Designing a minibinder against the RNA polymerase subunit Rpo7

The target, DNA-directed RNA polymerase subunit Rpo7 from Thermoproteota: MYAIYRVRDVVRIPPSLFGMSLEEAALKVLTEKYVGYVHPEMGVIVAIFDVKVSEEGRVIPGDGATYHDSEYSVLAFKPIVKEVVEGVVVSIQQSFARISLGPVEGIAHISQVMDEHVIFDPQRRAFIGERTRRIVEVGDIVRTRVISVSMPSEPIGRPRIQLTMRQPYLGKTEWHKRKRIEAK

The starting minibinder, 67 residues long: AWMIIITILILSSSSTLTLTLLTTTYTINKILIKINKKNKKTRKILKKTTKKTLKKIIKTIKKIIKA

Predicted starting complex, target first:
Amino acid sequence: MYAIYRVRDVVRIPPSLFGMSLEEAALKVLTEKYVGYVHPEMGVIVAIFDVKVSEEGRVIPGDGATYHDSEYSVLAFKPIVKEVVEGVVVSIQQSFARISLGPVEGIAHISQVMDEHVIFDPQRRAFIGERTRRIVEVGDIVRTRVISVSMPSEPIGRPRIQLTMRQPYLGKTEWHKRKRIEAK
Amino acid sequence: AWMIIITILILSSSSTLTLTLLTTTYTINKILIKINKKNKKTRKILKKTTKKTLKKIIKTIKKIIKA
Repeated sequence: MYAIYRVRDVVRIPPSLFGMSLEEAALKVLTEKYVGYVHPEMGVIVAIFDVKVSEEGRVIPGDGATYHDSEYSVLAFKPIVKEVVEGVVVSIQQSFARISLGPVEGIAHISQVMDEHVIFDPQRRAFIGERTRRIVEVGDIVRTRVISVSMPSEPIGRPRIQLTMRQPYLGKTEWHKRKRIEAK
Repeated sequence: AWMIIITILILSSSSTLTLTLLTTTYTINKILIKINKKNKKTRKILKKTTKKTLKKIIKTIKKIIKA
């Protein structure tokens, strides 16, 4: 689930950035500090924007940087159990597919790929449904449901996400296309 | 440090905008993971690409908000 948070914070601007505007410097500092890291409430921080910075900065003895009250917007992504999300298959292994959800990556076990017996084809590196002959391979866009989420204890860690595609209307969109019914 | 959340806007997605966010955020994630493993010249190019991709994400988000 994507969300935008409006936040207040204190931003430390180092002397090396004094040559740019306060907003540009704050955006640079905040982006390097937060983007790509996991926040306990927000999830993975994707982008920071619309930064407002107080012109009045405070200094701390022994630190040449200035500290400014700031307000900014945060785009974040947090995987939610039972949420339906679209993803792209990035690898197929013998017992699971790795599926990118964008900011995070999940795993679909081979038993969760289709509602039938699924075979791993090692030459093609694909999952093939025995009954329907449906195929899942790298590059496929798939609809998934989040089964479980394990958030890392450290901000630099990655969420561990388990996904399913074997429920109704999940998997590849072409599996659920309406067939044309011709009245002839 | 002490980020205080003022407001929250949860995004509902259309399939078109969801696909754009999927590809652009995936690109950002791959770039951020790889930056520390590259030489200075490659890191500079990757940081520039990161800035362009973030601008595209923000532009997409602003379209969603207006809709």

The site centers on the target's N-terminal strand, Tyr2 to Arg8, which pairs with the binder's strand through backbone hydrogen bonds. Just ahead of its strand, binder Met3 rests against target Val7, Tyr34, Met42 and Tyr72. The binder's first helix lies across target Tyr2, Val46 and the Leu101 to Pro103 loop, while its second covers target Ile4, Phe49 and Leu75.

Every structure and outcome here is a prediction, and none rests on a binding measurement. Each round modifies the incumbent, the best design so far.

Round 1. With I5V + L9R, the binder likely ranks below the starting design, which stays the incumbent. Binder Ile5 packs on target Tyr5 and Met42, and Leu9 pairs through its backbone with target Ile4. Valine trims the packing surface and arginine adds a long, charged chain, but the variant has no reliable pose to show which matters.

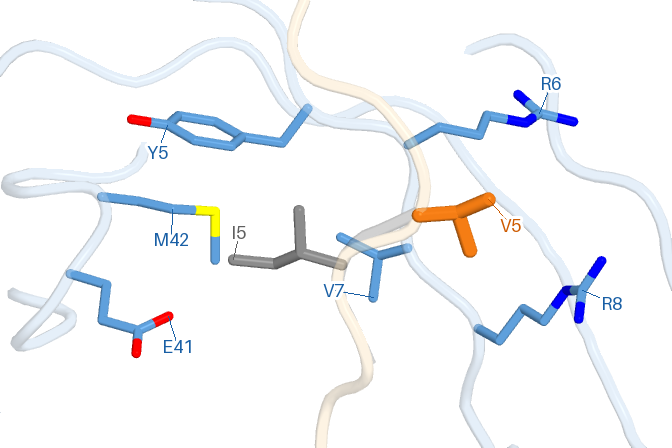
I5V near target Tyr5, Arg8 and Met42, with the old side chain gray, the new one orange and target residues blue. Dashes in these pictures mark polar contacts in a single prediction; only those that persist from model to model count as bonds in the text.

Round 2. Computationally, W2R + T23L binds far better than the incumbent and replaces it. Binder position 2 only grazes target Arg8 and Asp9 with either side chain. Thr23 has no steady contact, whereas Leu23 packs on target Tyr2, Val46, Gly102 and Pro103. The pose shifts: binder Thr16 and Leu19 reach target Tyr2, Leu17 reaches Glu86, and Leu22 leaves Gly87 and Leu101. Leucine filling a hydrophobic patch is the likelier cause, though it is not tested alone.

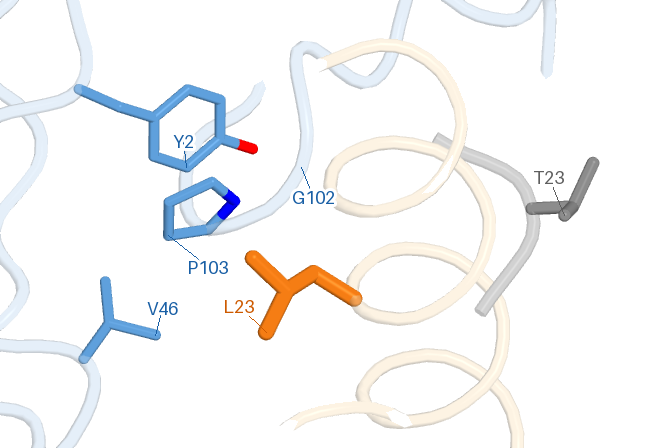
T23L against target Tyr2, Val46, Gly102 and Pro103, with the old binder laid onto the new pose.

Round 3. L19M + I61V is expected to lower affinity sharply and is dropped. Binder Leu19 packs on target Tyr2 and Leu75, but Met19 sits on Ile141 instead. Val61 keeps target Phe49 and Leu75 and adds Ile4. The pose shifts, costing binder Thr20 its hydrogen bond to target Tyr2 and undoing the Thr16 and Leu17 contacts, so the first helix may be less well seated.

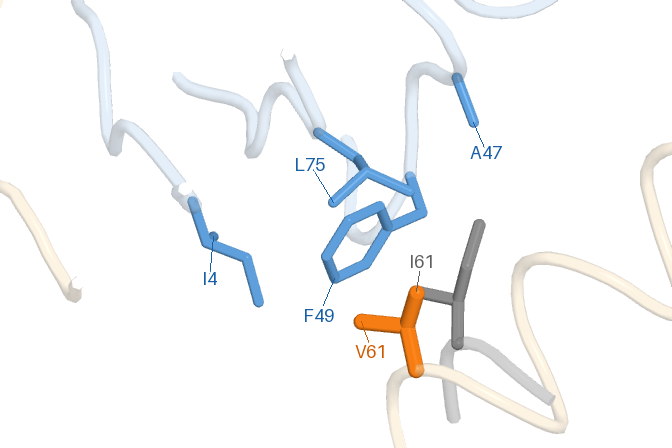
I61V beside target Ile4, Ala47, Phe49 and Leu75.

Round 4. With L9Q + L21T, the binder likely falls below the incumbent, which stays. Binder Gln9 preserves the backbone bond to target Ile4. Leu21 packs on target Ile141, a contact the smaller, polar threonine does not hold, and binder Thr20 loses its bond to target Tyr2. These helix losses plausibly outweigh a new contact between binder Ile5 and target Glu41.

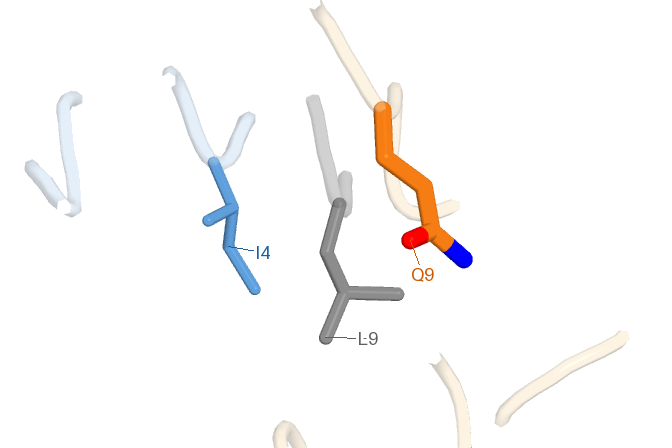
L9Q beside target Ile4.

Round 5. In the model, L17A + I28V binds less favorably than the incumbent and is discarded. Binder Leu17 lies against target Glu86, which alanine scarcely reaches, and valine at 28 gives up a marginal contact with target Val90. Binder Thr20 again loses its bond to target Tyr2. Shortening both side chains probably loosens the helix.

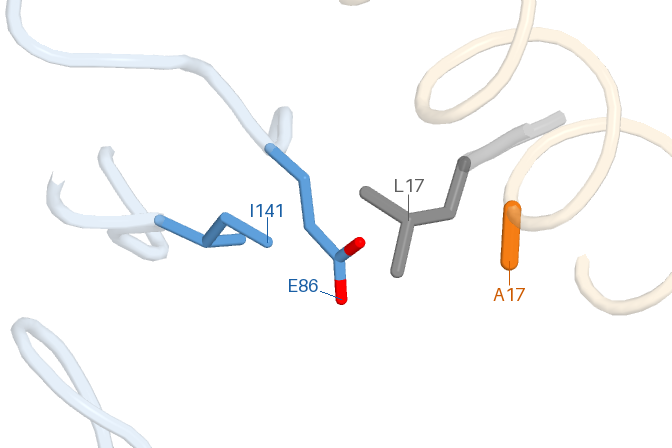
L17A near target Glu86 and Ile141.

Round 6. I8A + T20L is expected to reduce affinity, so the incumbent stands. Binder Ala8 still touches target Tyr5. Leu20 keeps target Leu101 and adds Glu86 and Gly87, but lacks the hydroxyl that bonds to Tyr2. Binder Leu11, Thr16 and Leu17 also lose contacts. Despite gains elsewhere, including a bond from binder Thr27 to the target's Gly102 backbone, this suggests that position 20 suits a small polar residue.

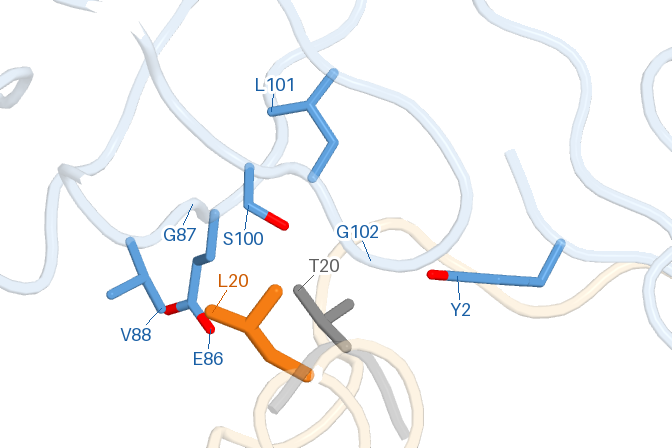
T20L among target Tyr2, Glu86, Gly87 and Leu101.

Round 7. With T16Y + I61F, the binder likely ranks far below the incumbent and is set aside. Binder Thr16 packs on target Tyr2, whereas the bulkier tyrosine only brushes Tyr2 and Glu86. Phe61 retains target Phe49 and Leu75 and adds Ile4, but binder Thr20 loses its bond to target Tyr2 and Leu21 trades Ile141 for Val88. Either ring may be too large for its place.

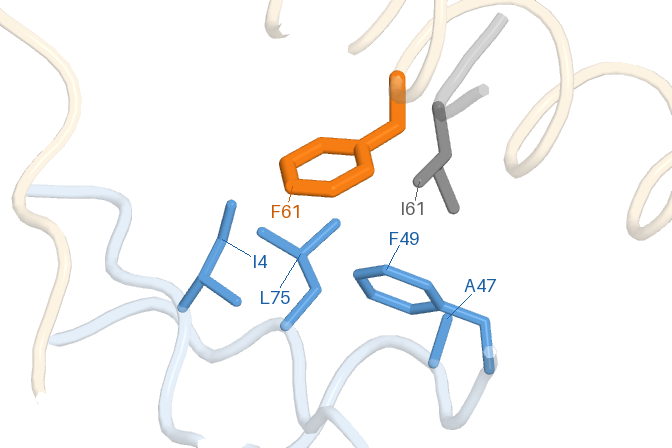
I61F beside target Ile4, Ala47, Phe49 and Leu75.

Round 8. The binder carrying L11V + T24L is computed to bind less well than the incumbent and is not kept. Binder Val11 preserves the backbone bond to target Tyr2 and the packing on Tyr2 and Ile4, and adds Ala3. Thr24 hydrogen-bonds to target Ser100, whereas Leu24 cannot and lies on Val88. Binder Leu21 also leaves target Ile141, and Leu23 leaves Pro103. The missing hydroxyl is a reasonable suspect.

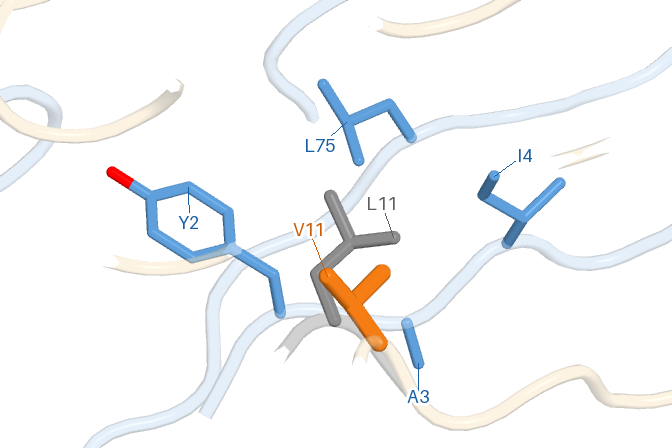
L11V against target Tyr2, Ala3, Ile4 and Leu75.

Round 9. I4D + L19V is expected to weaken binding greatly, leaving the incumbent in place. Binder Asp4 keeps the backbone bond to target Arg8 but forms no salt bridge with it, and aspartate is a poor strand former. Val19 holds target Tyr2 but loses Leu75, while binder Thr20 and Thr24 lose packing on target Leu101 and Ser100. Both replacements of Leu19 forfeit that Leu75 contact, which hints that it matters.

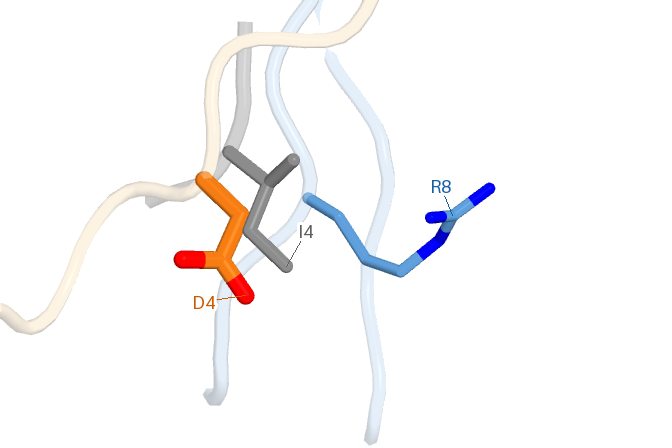
I4D beside target Arg8.

Round 10. With M3F + L23E, the binder likely ranks far beneath the incumbent and is dropped. No dependable pose emerges, so the new contacts are unknown. Phenylalanine at least keeps binder position 3 hydrophobic, whereas glutamate puts a charge where Leu23 covers target Tyr2, Val46, Gly102 and Pro103. On chemical grounds, glutamate is the likelier problem.

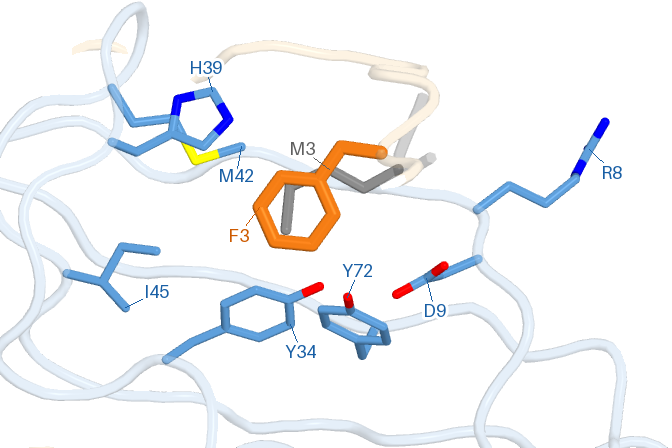
M3F near target Tyr34, His39, Met42 and Tyr72.

Round 11. Computationally, R2Y + L11H binds much less favorably than the incumbent, which stays. Unlike the loosely placed arginine, the binder's new tyrosine packs on target Val7, Asp9 and His39 and hydrogen-bonds to His39 and Glu41. However, the pose is different, and binder His11 has neither leucine's backbone bond to target Tyr2 nor its packing on Tyr2 and Ile4. Gains at one end of the strand apparently cannot repay release of the other.

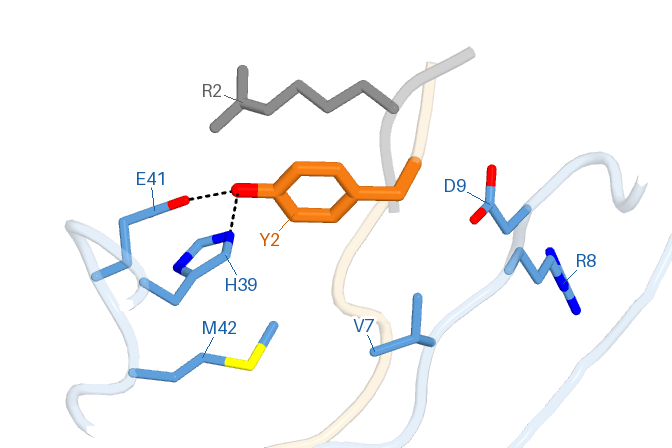
R2Y near target Val7, Asp9, His39 and Glu41.

Round 12. M3W + I61L is expected to raise affinity and gives the new incumbent. Binder Trp3 keeps methionine's four partners, adds target Asp9, His39, Ile45 and Val74, and hydrogen-bonds to Tyr72. Leu61 packs on target Phe49 and Leu75 as isoleucine does. The broad indole, with its NH donor, seems to fill this largely hydrophobic pocket better, although leucine may contribute too.

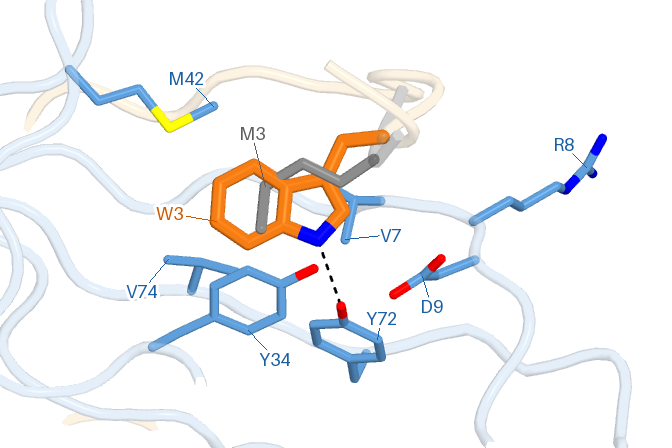
M3W among target Val7, Asp9, Tyr34, Met42, Tyr72 and Val74.

Round 13. With I8L + L17F, the binder likely ranks far below the incumbent and is discarded. Binder Leu8 still packs on target Tyr5, while Phe17 fails to hold leucine's contact with target Glu86. Alanine also weakens that contact in round 5, suggesting a preference for leucine's shape, but the contacts do not explain so large a drop.

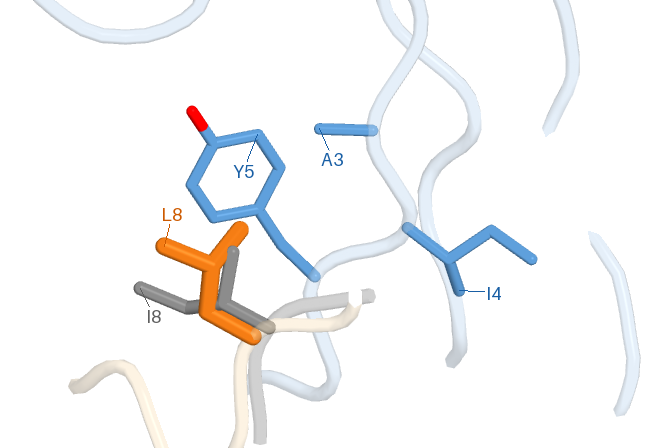
I8L beside target Ala3, Ile4 and Tyr5.

Round 14. In the model, I10M + L61K binds far worse than the incumbent, which stands. Binder Ile10 packs on target Met1, and Leu61 on Phe49 and Leu75, but the variant settles into no trustworthy pose. Methionine is a fairly mild change, so the cost of burying lysine's charge against two hydrophobic residues is the more plausible explanation.

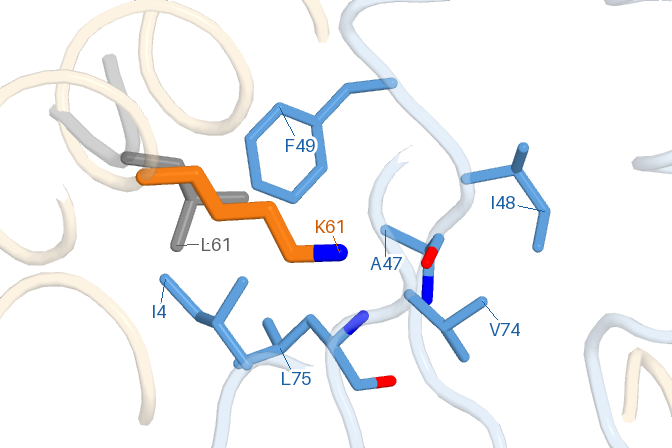
L61K near target Ile4, Phe49 and Leu75, with the variant laid onto the earlier design's pose.

Round 15. L9T + I65E is expected to improve affinity and is carried forward. Binder Thr9, a good strand former, keeps the backbone bond to target Ile4. Glu65 gives up isoleucine's contact with target Phe49, stays on Ile4 and hydrogen-bonds to Ser73, despite the like charge of nearby Asp50. Binder Lys62 now packs on target Phe49 and Asp50, perhaps tempering that repulsion, and Ile64 reaches Ile4. Either substitution could account for the gain.

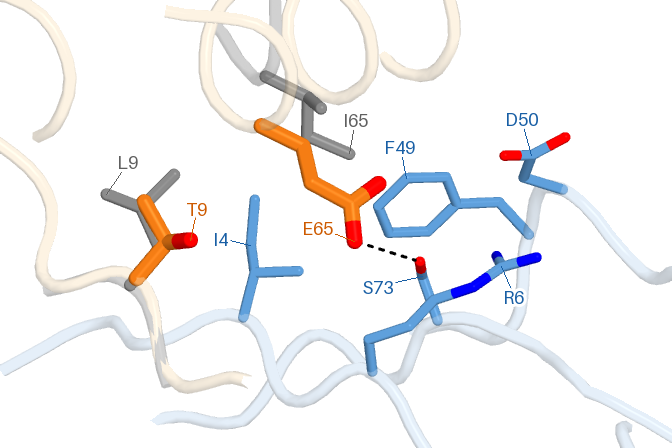
I65E and L9T near target Ile4, Phe49, Asp50 and Ser73.

The best design overall comes from round 15 and carries W2R + M3W + L9T + T23L + I61L + I65E. It has a confidently modelled interface and is predicted to bind far better than the starting design.

Its sequence: ARWIIITITILSSSSTLTLTLLLTTYTINKILIKINKKNKKTRKILKKTTKKTLKKIIKTLKKIEKA

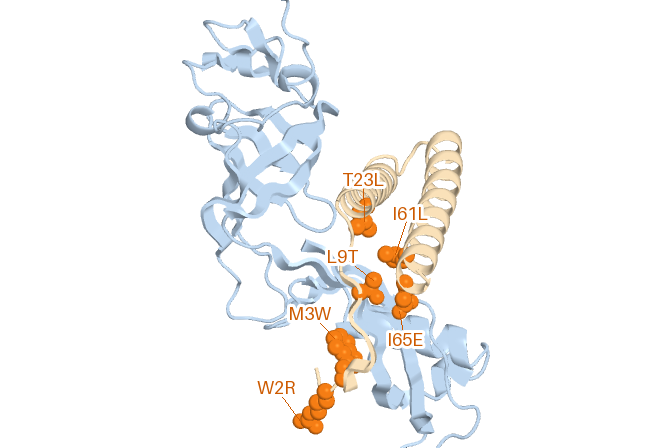
The whole final complex, with the target pale blue, the binder pale orange and side chains that differ from the start as orange spheres.

The predictions favor a binder whose residues 4 to 11 pair with the target's N-terminal strand, anchored at both ends: tryptophan at 3 in the pocket of target Val7, Tyr34, Met42 and Tyr72, and leucine at 11 on target Tyr2 and Ile4. On the first helix, they favor leucines at 17, 19, 21 and 23, with 19 and 23 against target Tyr2, and threonines at 20 and 24 to hydrogen-bond with target Tyr2 and Ser100. On the second, they favor a mid-sized aliphatic residue at 61 against target Phe49 and Leu75, and accept glutamate at 65 beside target Ser73.

They disfavor charge at binder positions 23 and 61, aromatic rings at 16, 17 and 61, and changes that release position 11 or strip the hydroxyl from 20 or 24. Because substitutions are always tested in pairs, each single-position preference remains an inference.